# Fitting a minibinder to a bacterial Dam-replacing domain protein

A surface that mixes nonpolar and charged side chains poses a double problem: a binder must shield the former from water without stranding the latter. The site considered here, on a bacterial Dam-replacing domain protein, was of this kind, with leucine, isoleucine and methionine lying among acidic residues and lysines. An 89-residue minibinder addressed it through two helices.

Target sequence: MDCGWILDIMNCVEKLENKEFSLEEIYTFENFLSKKHPENKHIKDKIRQQLQILRDKGYLEFINRGFYKIK

Starting binder sequence: SAEFLKAFQRVMDLADELGVEQKTKEKAASHAIRIAILIREYGRITRMEVTSDDKEIILEVDLQGPGKSAKIRLTVKRKSAVLEIERFN

In silico complex, binder last:
């Protein structure tokens, strides 16, 4: 688990201020995350990976493809 | 909650200063996810404190829900991260 990334993704989700959000909504943080993690050239892939970890840990669930709900 | 995530970021910054092992920081992050879930379950944080010394970092979170409450303590040392949860009806 990448602690810095997980915390950053949780903060991004919190900033959306909705219990449900789309992958496109979380992607609006791509530039912010890229600046914070300049060595990662696959930001969208990393976002999806972190969302899977958060689902596996029970923080959120997948509603359907590209749509999420905070539990 | 944004408030909790700020407190946990401070825990991680203090963990870096203390020299907490990477695997232990990963355990602490897993515990933080569980705490975030508990915060949503109860609904309100009534107390949250971060304290530290040269051996450990302690995050305490008190939660209040409808007819229930909880006290949470996360203790992070160089090689251990322990989460304790006490629930009250």
């Amino acid at each position: 688990m990448d602690c810095g990334w997980i915390l950053d993704i949780m903060n991004c989700v919190e900033k959306l201020e909705n219990k449900e959000f789309s992958l496109e909504e979380i992607y609006t943080f791509e530039n912010f995350l890229s600046k914070k993690h300049p060595e990662n050239k696959h930001i969208k892939d990393k976002i999806r990976q972190q969302l899977q970890i958060l689902r596996d840990k029970g923080y959120l669930e997948f509603i359907n493809r590209g749509f999420y709900k905070i539990k | 909650s944004a408030e909790f995530l700020k407190a946990f970021q401070r825990v991680m910054d203090l963990a870096d200063e203390l020299g907490v092992e990477q695997k232990t920081k990963e355990k602490a992050a897993s515990h933080a996810i569980r705490i975030a879930i508990l915060i949503r379950e109860y609904g309100r944080i009534t107390r949250m404190e971060v304290t530290s010394d040269d051996k450990e970092i302690i995050l305490e979170v008190d939660l209040q829900g409808p007819g229930k409450s909880a006290k949470i303590r996360l203790t992070v040392k160089r090689k251990s991260a322990v989460l304790e949860i006490e629930r009250f009806n």

All structures and effects on binding were computed, and are at best plausible estimates rather than measurements. Each variant was compared with the baseline, meaning the best design up to that point.

## I33L/A36G

On binder helix 2, Ile33 lay against target Met1, Ile6, Met10, Leu54 and Lys57, and Ala36 against target Tyr59. The variant's predicted affinity came out far behind the baseline's. No reliable binding arrangement emerged. Leucine's different branching may have fitted poorly, or glycine may have destabilized the helix.

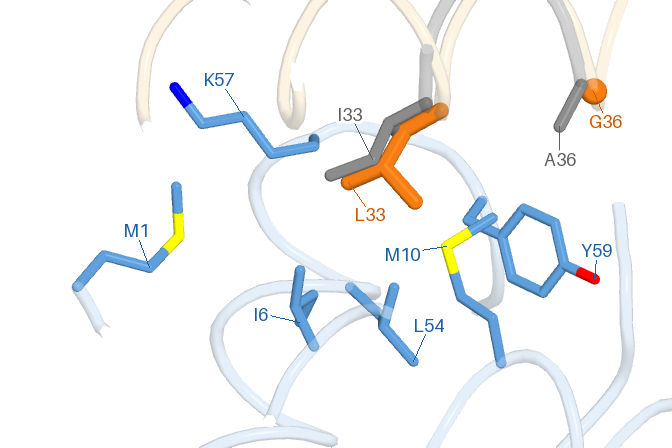
I33L/A36G is shown with old side chains in gray, new ones in orange, and target residues, including Met10, Leu54 and Tyr59, in blue. The close-ups each come from a single predicted structure, whose polar contacts are dashed; the text goes by what most predictions agree on, which may be fewer bonds.

## L5M/Q22A

Leu5, on binder helix 1, contacted target Leu7, Met10 and Asn11, while Gln22, on helix 2, grazed target Cys3. Much weaker binding was computed for this pair. Met5 retained only Met10 and Asn11, and Ala22 had no stable partner. These modest changes did not readily explain so large a loss.

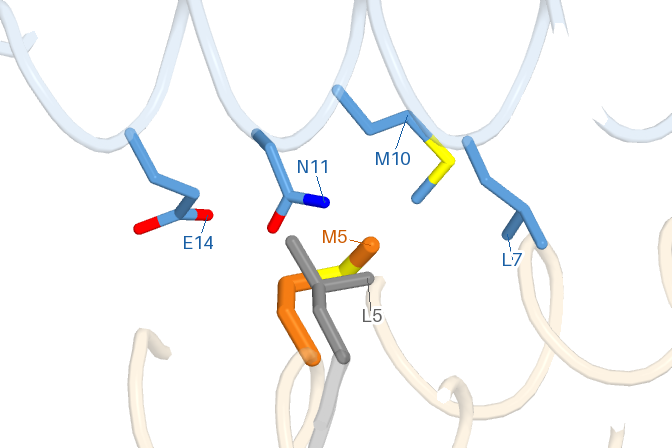
L5M is shown beside target Leu7, Met10, Asn11 and Glu14.

## L5N/I37L

Binder Leu5 was swapped along with Ile37, which rested on target loop residues Gly58 and Tyr59 from helix 2. Introducing both gave far looser predicted binding. Asn5 hydrogen-bonded to target Asn11 but left Met10, Leu37 left Tyr59, and other helix 2 contacts lapsed. One hydrogen bond probably could not repay the lost nonpolar packing.

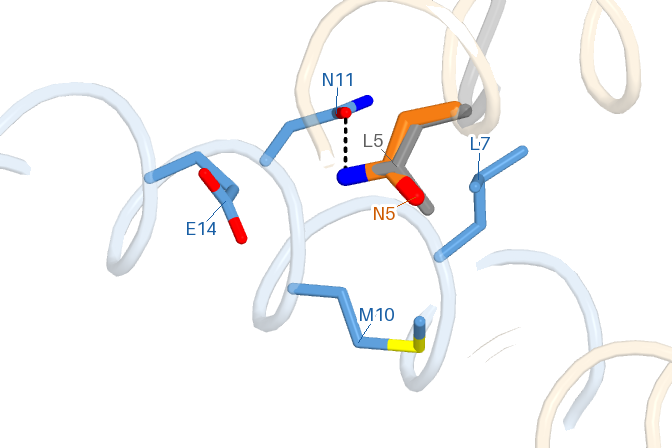
L5N is shown with target Leu7, Met10, Asn11 and Glu14.

## K25Y/R40M

On binder helix 2, Lys25 brushed target Cys3 and Arg40 leaned on target Ile70. With both swaps in place, the target was predicted to be engaged far worse. Tyr25 reached target Met1 and Cys3, and Met40 shifted to Tyr59, but binder Glu26, Ala29 and Ile33 each lost a contact. The new packing may have displaced the old.

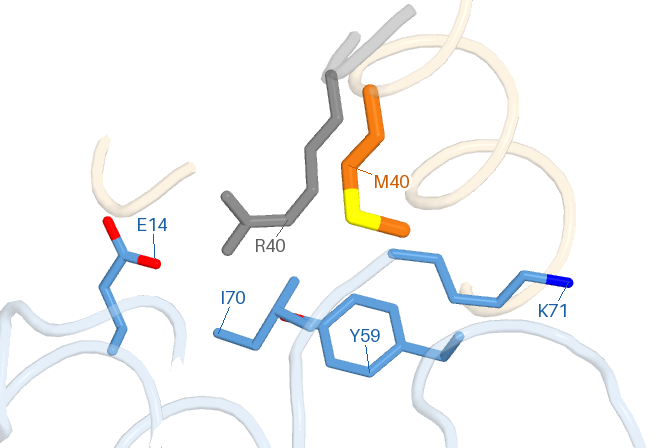
R40M is shown near target Tyr59, Ile70 and Lys71.

## A2Y/E26Y

Binder Ala2, on helix 1, skimmed target Glu14, while Glu26, on helix 2, lay against target Met1 and Cys3. In modelled affinity, the variant fell far behind the baseline. Tyr2 only grazed target Asn11, and Tyr26 kept Cys3 alone, suggesting that neither ring found room to bury itself.

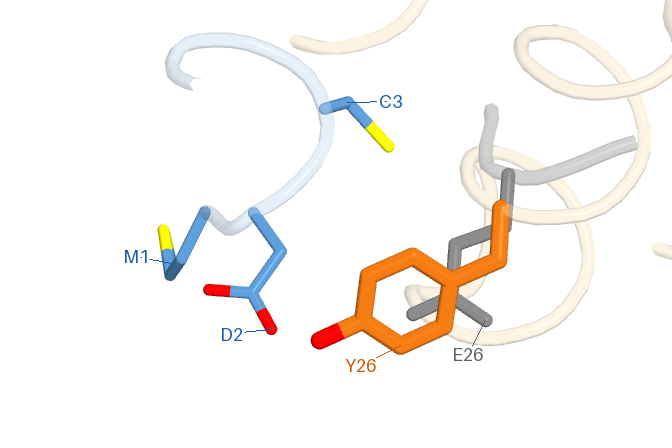
E26Y is shown with target Met1, Asp2 and Cys3.

## L5S/S30D

These swaps replaced binder Leu5, with its three target partners, and Ser30 on helix 2, which hydrogen-bonded to target Lys57. The computed result was much weaker binding. Asp30 formed a salt bridge with Lys57, but Ser5 offered only a hydrogen bond to target Asn11, and helix 2 lost contacts with target Leu54, Gly58 and Tyr59. Polar gains apparently failed to offset lost packing.

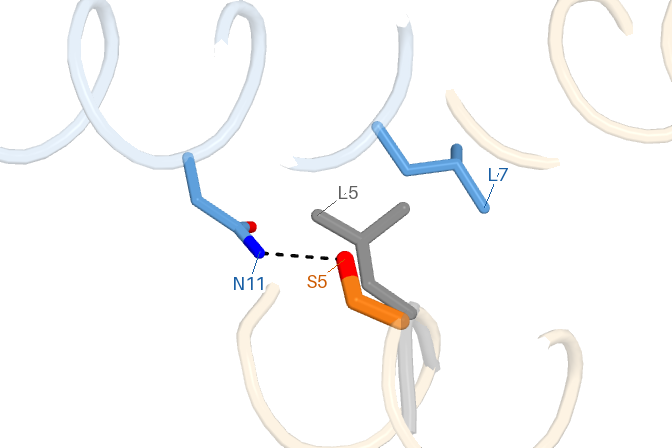
L5S is shown with target Leu7 and Asn11, the old binder superimposed on the new pose.

## Q9T/E26P

Binder Gln9, on helix 1, contacted target Leu7, and Glu26 covered target Met1 and Cys3. Introducing threonine and proline loosened predicted binding. Both new residues made only glancing contact with those partners. Their shorter reach was a likely cause, and proline may also have strained the helix.

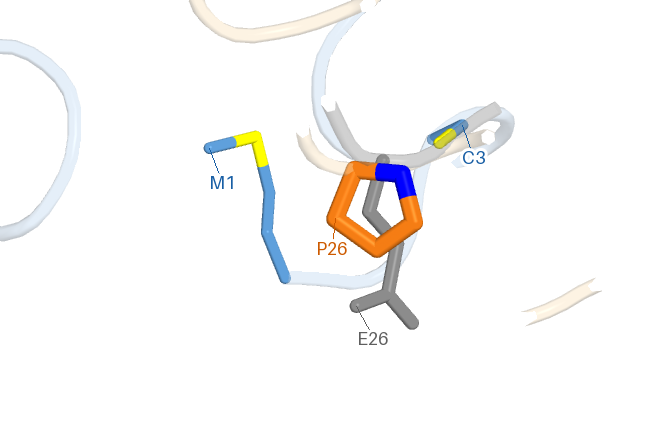
E26P is shown beside target Met1 and Cys3.

## I33W/R40F

Aromatic rings replaced binder Ile33, nestled among five target residues, and Arg40, beside target Ile70. With these in place, modelled engagement was far poorer than the baseline's. The binder could not be placed with confidence. Tryptophan was plausibly too bulky, although its effect could not be separated from phenylalanine's.

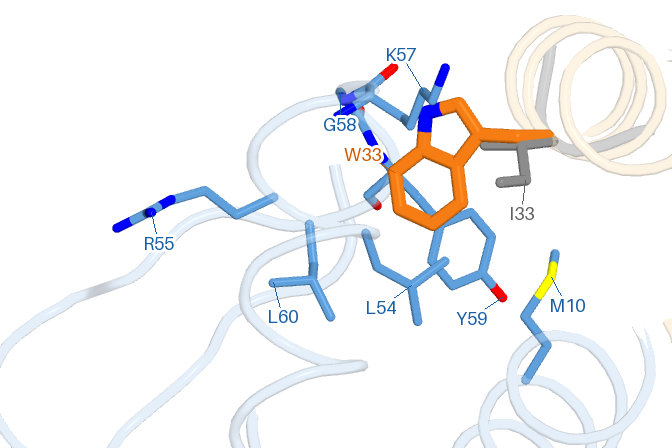
I33W is shown near target Met10, Leu54, Lys57 and Tyr59, the variant superimposed on the earlier design's pose.

## E26K/I37V

Binder Glu26 contacted target Met1 and Cys3, and Ile37 contacted target Gly58 and Tyr59. The variant's predicted affinity trailed the baseline's. Val37 kept both partners, whereas Lys26 merely brushed target Asp2 without forming a salt bridge. Lost packing at the target's amino terminus may have mattered, as may valine's smaller surface.

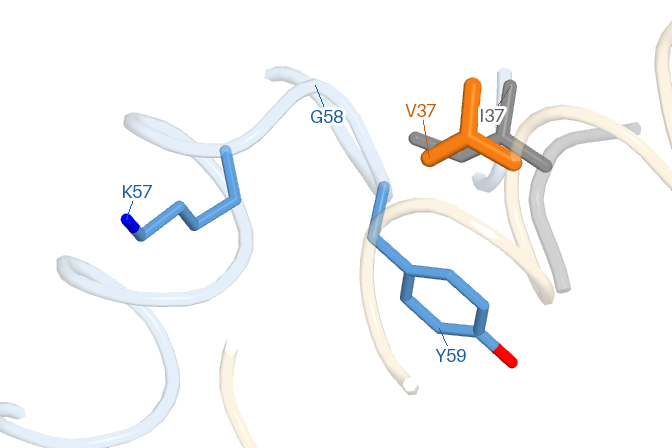
I37V is shown with target Lys57, Gly58 and Tyr59.

## A29L/A36S

On binder helix 2, Ala29 touched only target Cys3, and Ala36 only target Tyr59. Tighter binding was computed, and this variant became the baseline. Leu29 spanned target Met1, Cys3, Ile6 and Leu7, while Ser36 stayed against Tyr59. The larger side chain probably buried nonpolar surface that alanine could not reach.

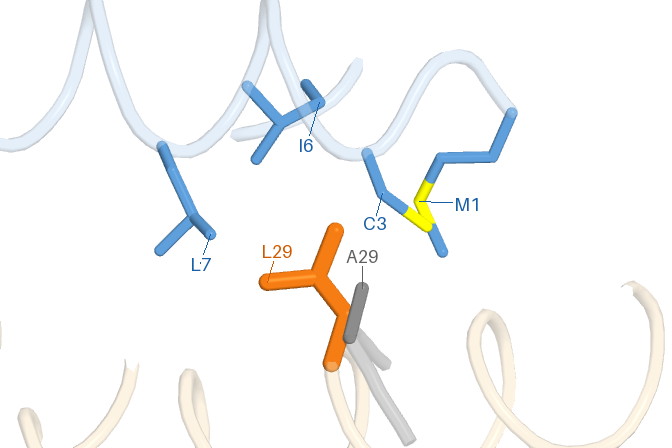
A29L is shown among target Met1, Cys3, Ile6 and Leu7.

## L5F/M12H

In the new baseline, binder Leu5 contacted target Met10 and Asn11, and Met12, also on helix 1, contacted target Cys3. Introducing the two rings gave far looser predicted binding. Phe5 met target Met10, Glu14 and Tyr59, and His12 added target Leu7, but binder Ile33 lost target Leu54. The contacts alone did not explain the size of the decline.

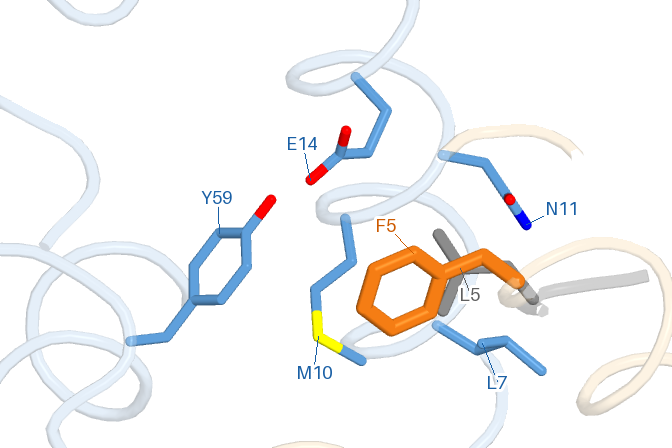
L5F is shown near target Met10, Asn11, Glu14 and Tyr59.

## L5V/S36N

Binder Leu5, on target Met10 and Asn11, was swapped together with Ser36, on target Tyr59. So altered, the binder was predicted to engage the target far worse. Val5 kept both partners and added target Glu14, but Asn36 made only marginal contacts, and binder Ile37 left target Gly58 and Tyr59. Helix 2 may have been pushed off that loop.

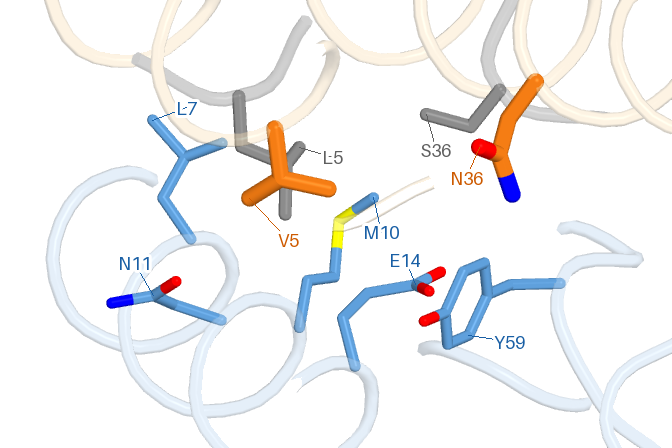
L5V/S36N is shown with target Met10, Asn11, Glu14 and Tyr59.

## F8L/S30D

Binder Phe8, on helix 1, rested on target Leu7, and Ser30 hydrogen-bonded to target Lys57. Predicted affinity came out about even, and the baseline was retained. Leu8 still covered Leu7 and Asp30 formed a salt bridge with Lys57, so each apparently preserved its predecessor's role. This hinted that the serine had been the costly part of L5S/S30D.

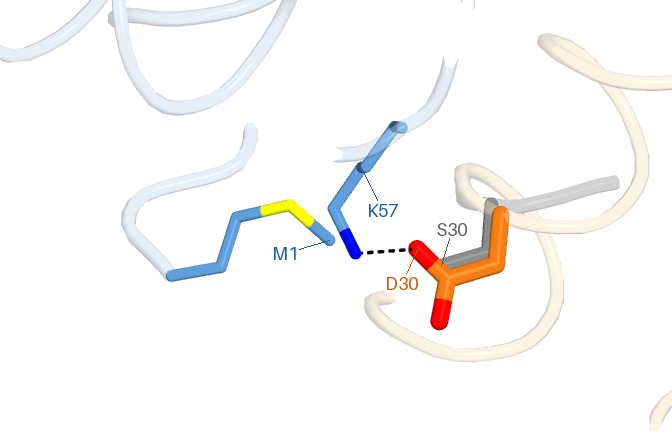
S30D is shown beside target Met1 and Lys57.

## L29I/R40T

Binder Leu29 covered four target residues. Arg40 contacted target Ile70 and hydrogen-bonded to the Lys71 backbone, despite the like charge of target Lys19 nearby. Much weaker binding was computed for the swaps. Ile29 lost target Met1 and Leu7, and Thr40 scarcely reached Lys71. Both β-branched replacements probably lacked the necessary reach.

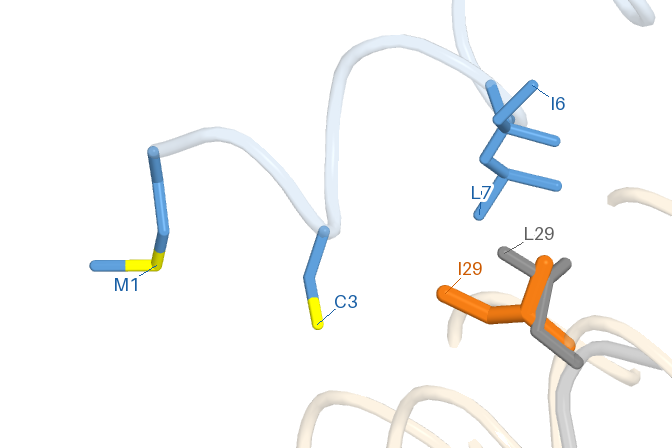
L29I is shown with target Met1, Cys3, Ile6 and Leu7.

## S36A/Q64R

Binder Ser36, against target Tyr59, reverted to alanine, while Gln64, on strand 2 and without a stable target partner, became arginine. Predicted binding held roughly steady, and neither swap was kept. Ala36 still met Tyr59, and Arg64 found no partner. The tolerated reversion suggested that leucine had supplied the gain in A29L/A36S.

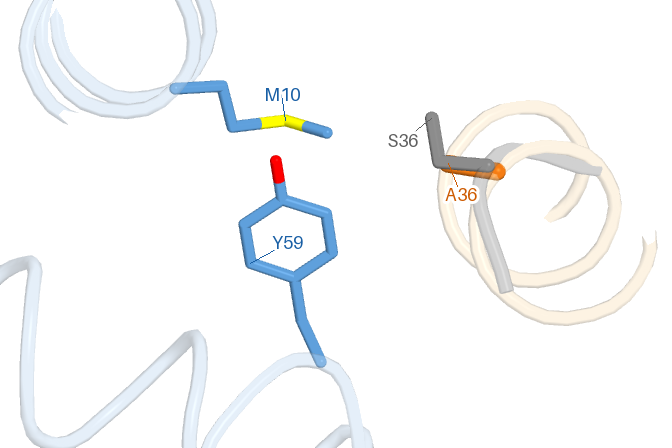
S36A is shown near target Met10 and Tyr59.

## Q9Y/L29M

Binder Gln9 now only brushed target Leu7, while Leu29 lay across target Met1, Cys3, Ile6 and Leu7. With both swaps in place, the target was predicted to be engaged better, and both were kept. Met29 retained all four partners. Tyr9 lay against target Leu7 and Asn11 and hydrogen-bonded to target Asp8 and the Leu7 backbone. This combination of ring packing and polar bonding was a plausible source of the gain, though neither swap was tested alone.

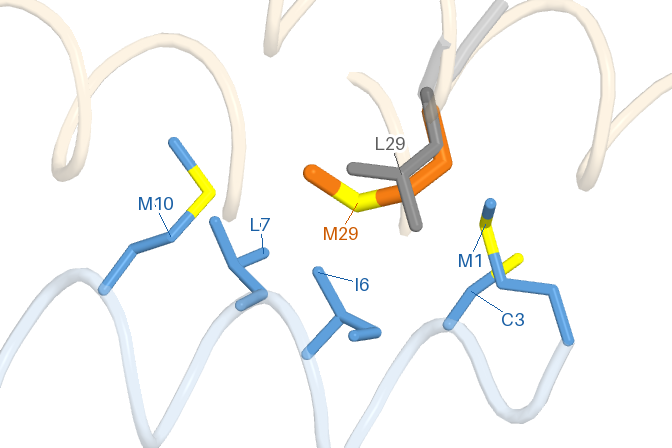
L29M is shown among target Met1, Cys3, Ile6, Leu7 and Met10.

## Q9Y/A29M/A36S and the preferences of the site

The best design overall carried these three swaps. Its interface was modelled with confidence, and its predicted binding was far better than the starting design's.

Final binder sequence: SAEFLKAFYRVMDLADELGVEQKTKEKAMSHAIRISILIREYGRITRMEVTSDDKEIILEVDLQGPGKSAKIRLTVKRKSAVLEIERFN

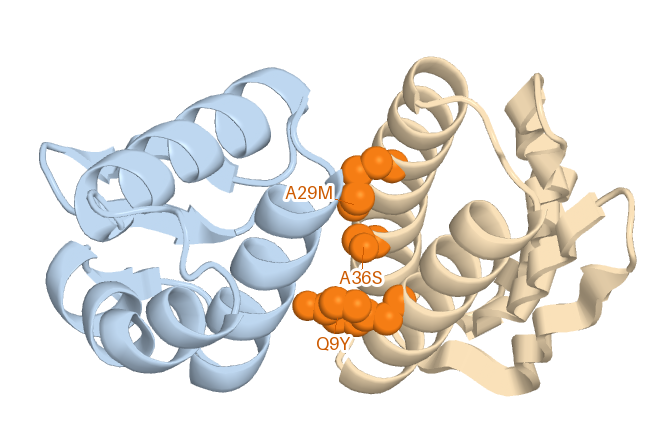
The final complex is shown with the target in pale blue, the binder in pale orange, and side chains that differ from the start as orange spheres.

The predictions favored a nonpolar core built from binder Leu5, Ile33 and either leucine or methionine at position 29, covering the target from Met1 to Met10 and reaching Leu54. Around it, the best design used Tyr9 for packing and hydrogen bonding, Met12 and Glu26 near the target's amino terminus, Ile37 on the target's Gly58–Tyr59 loop, and Arg40 at target Ile70. Binder position 36 suited alanine or serine, position 30 accepted serine or aspartate opposite target Lys57, and position 8 accepted phenylalanine or leucine.

The predictions disfavored every variant that replaced binder Leu5, Glu26, Ile33, Ile37 or Arg40, as well as those with isoleucine at position 29 or with glycine or asparagine at position 36. Because the swaps came in pairs, individual blame remained uncertain. Overall, the models favored extending side chains onto uncovered target surface, and disfavored trading established packing for bulk or an isolated polar bond.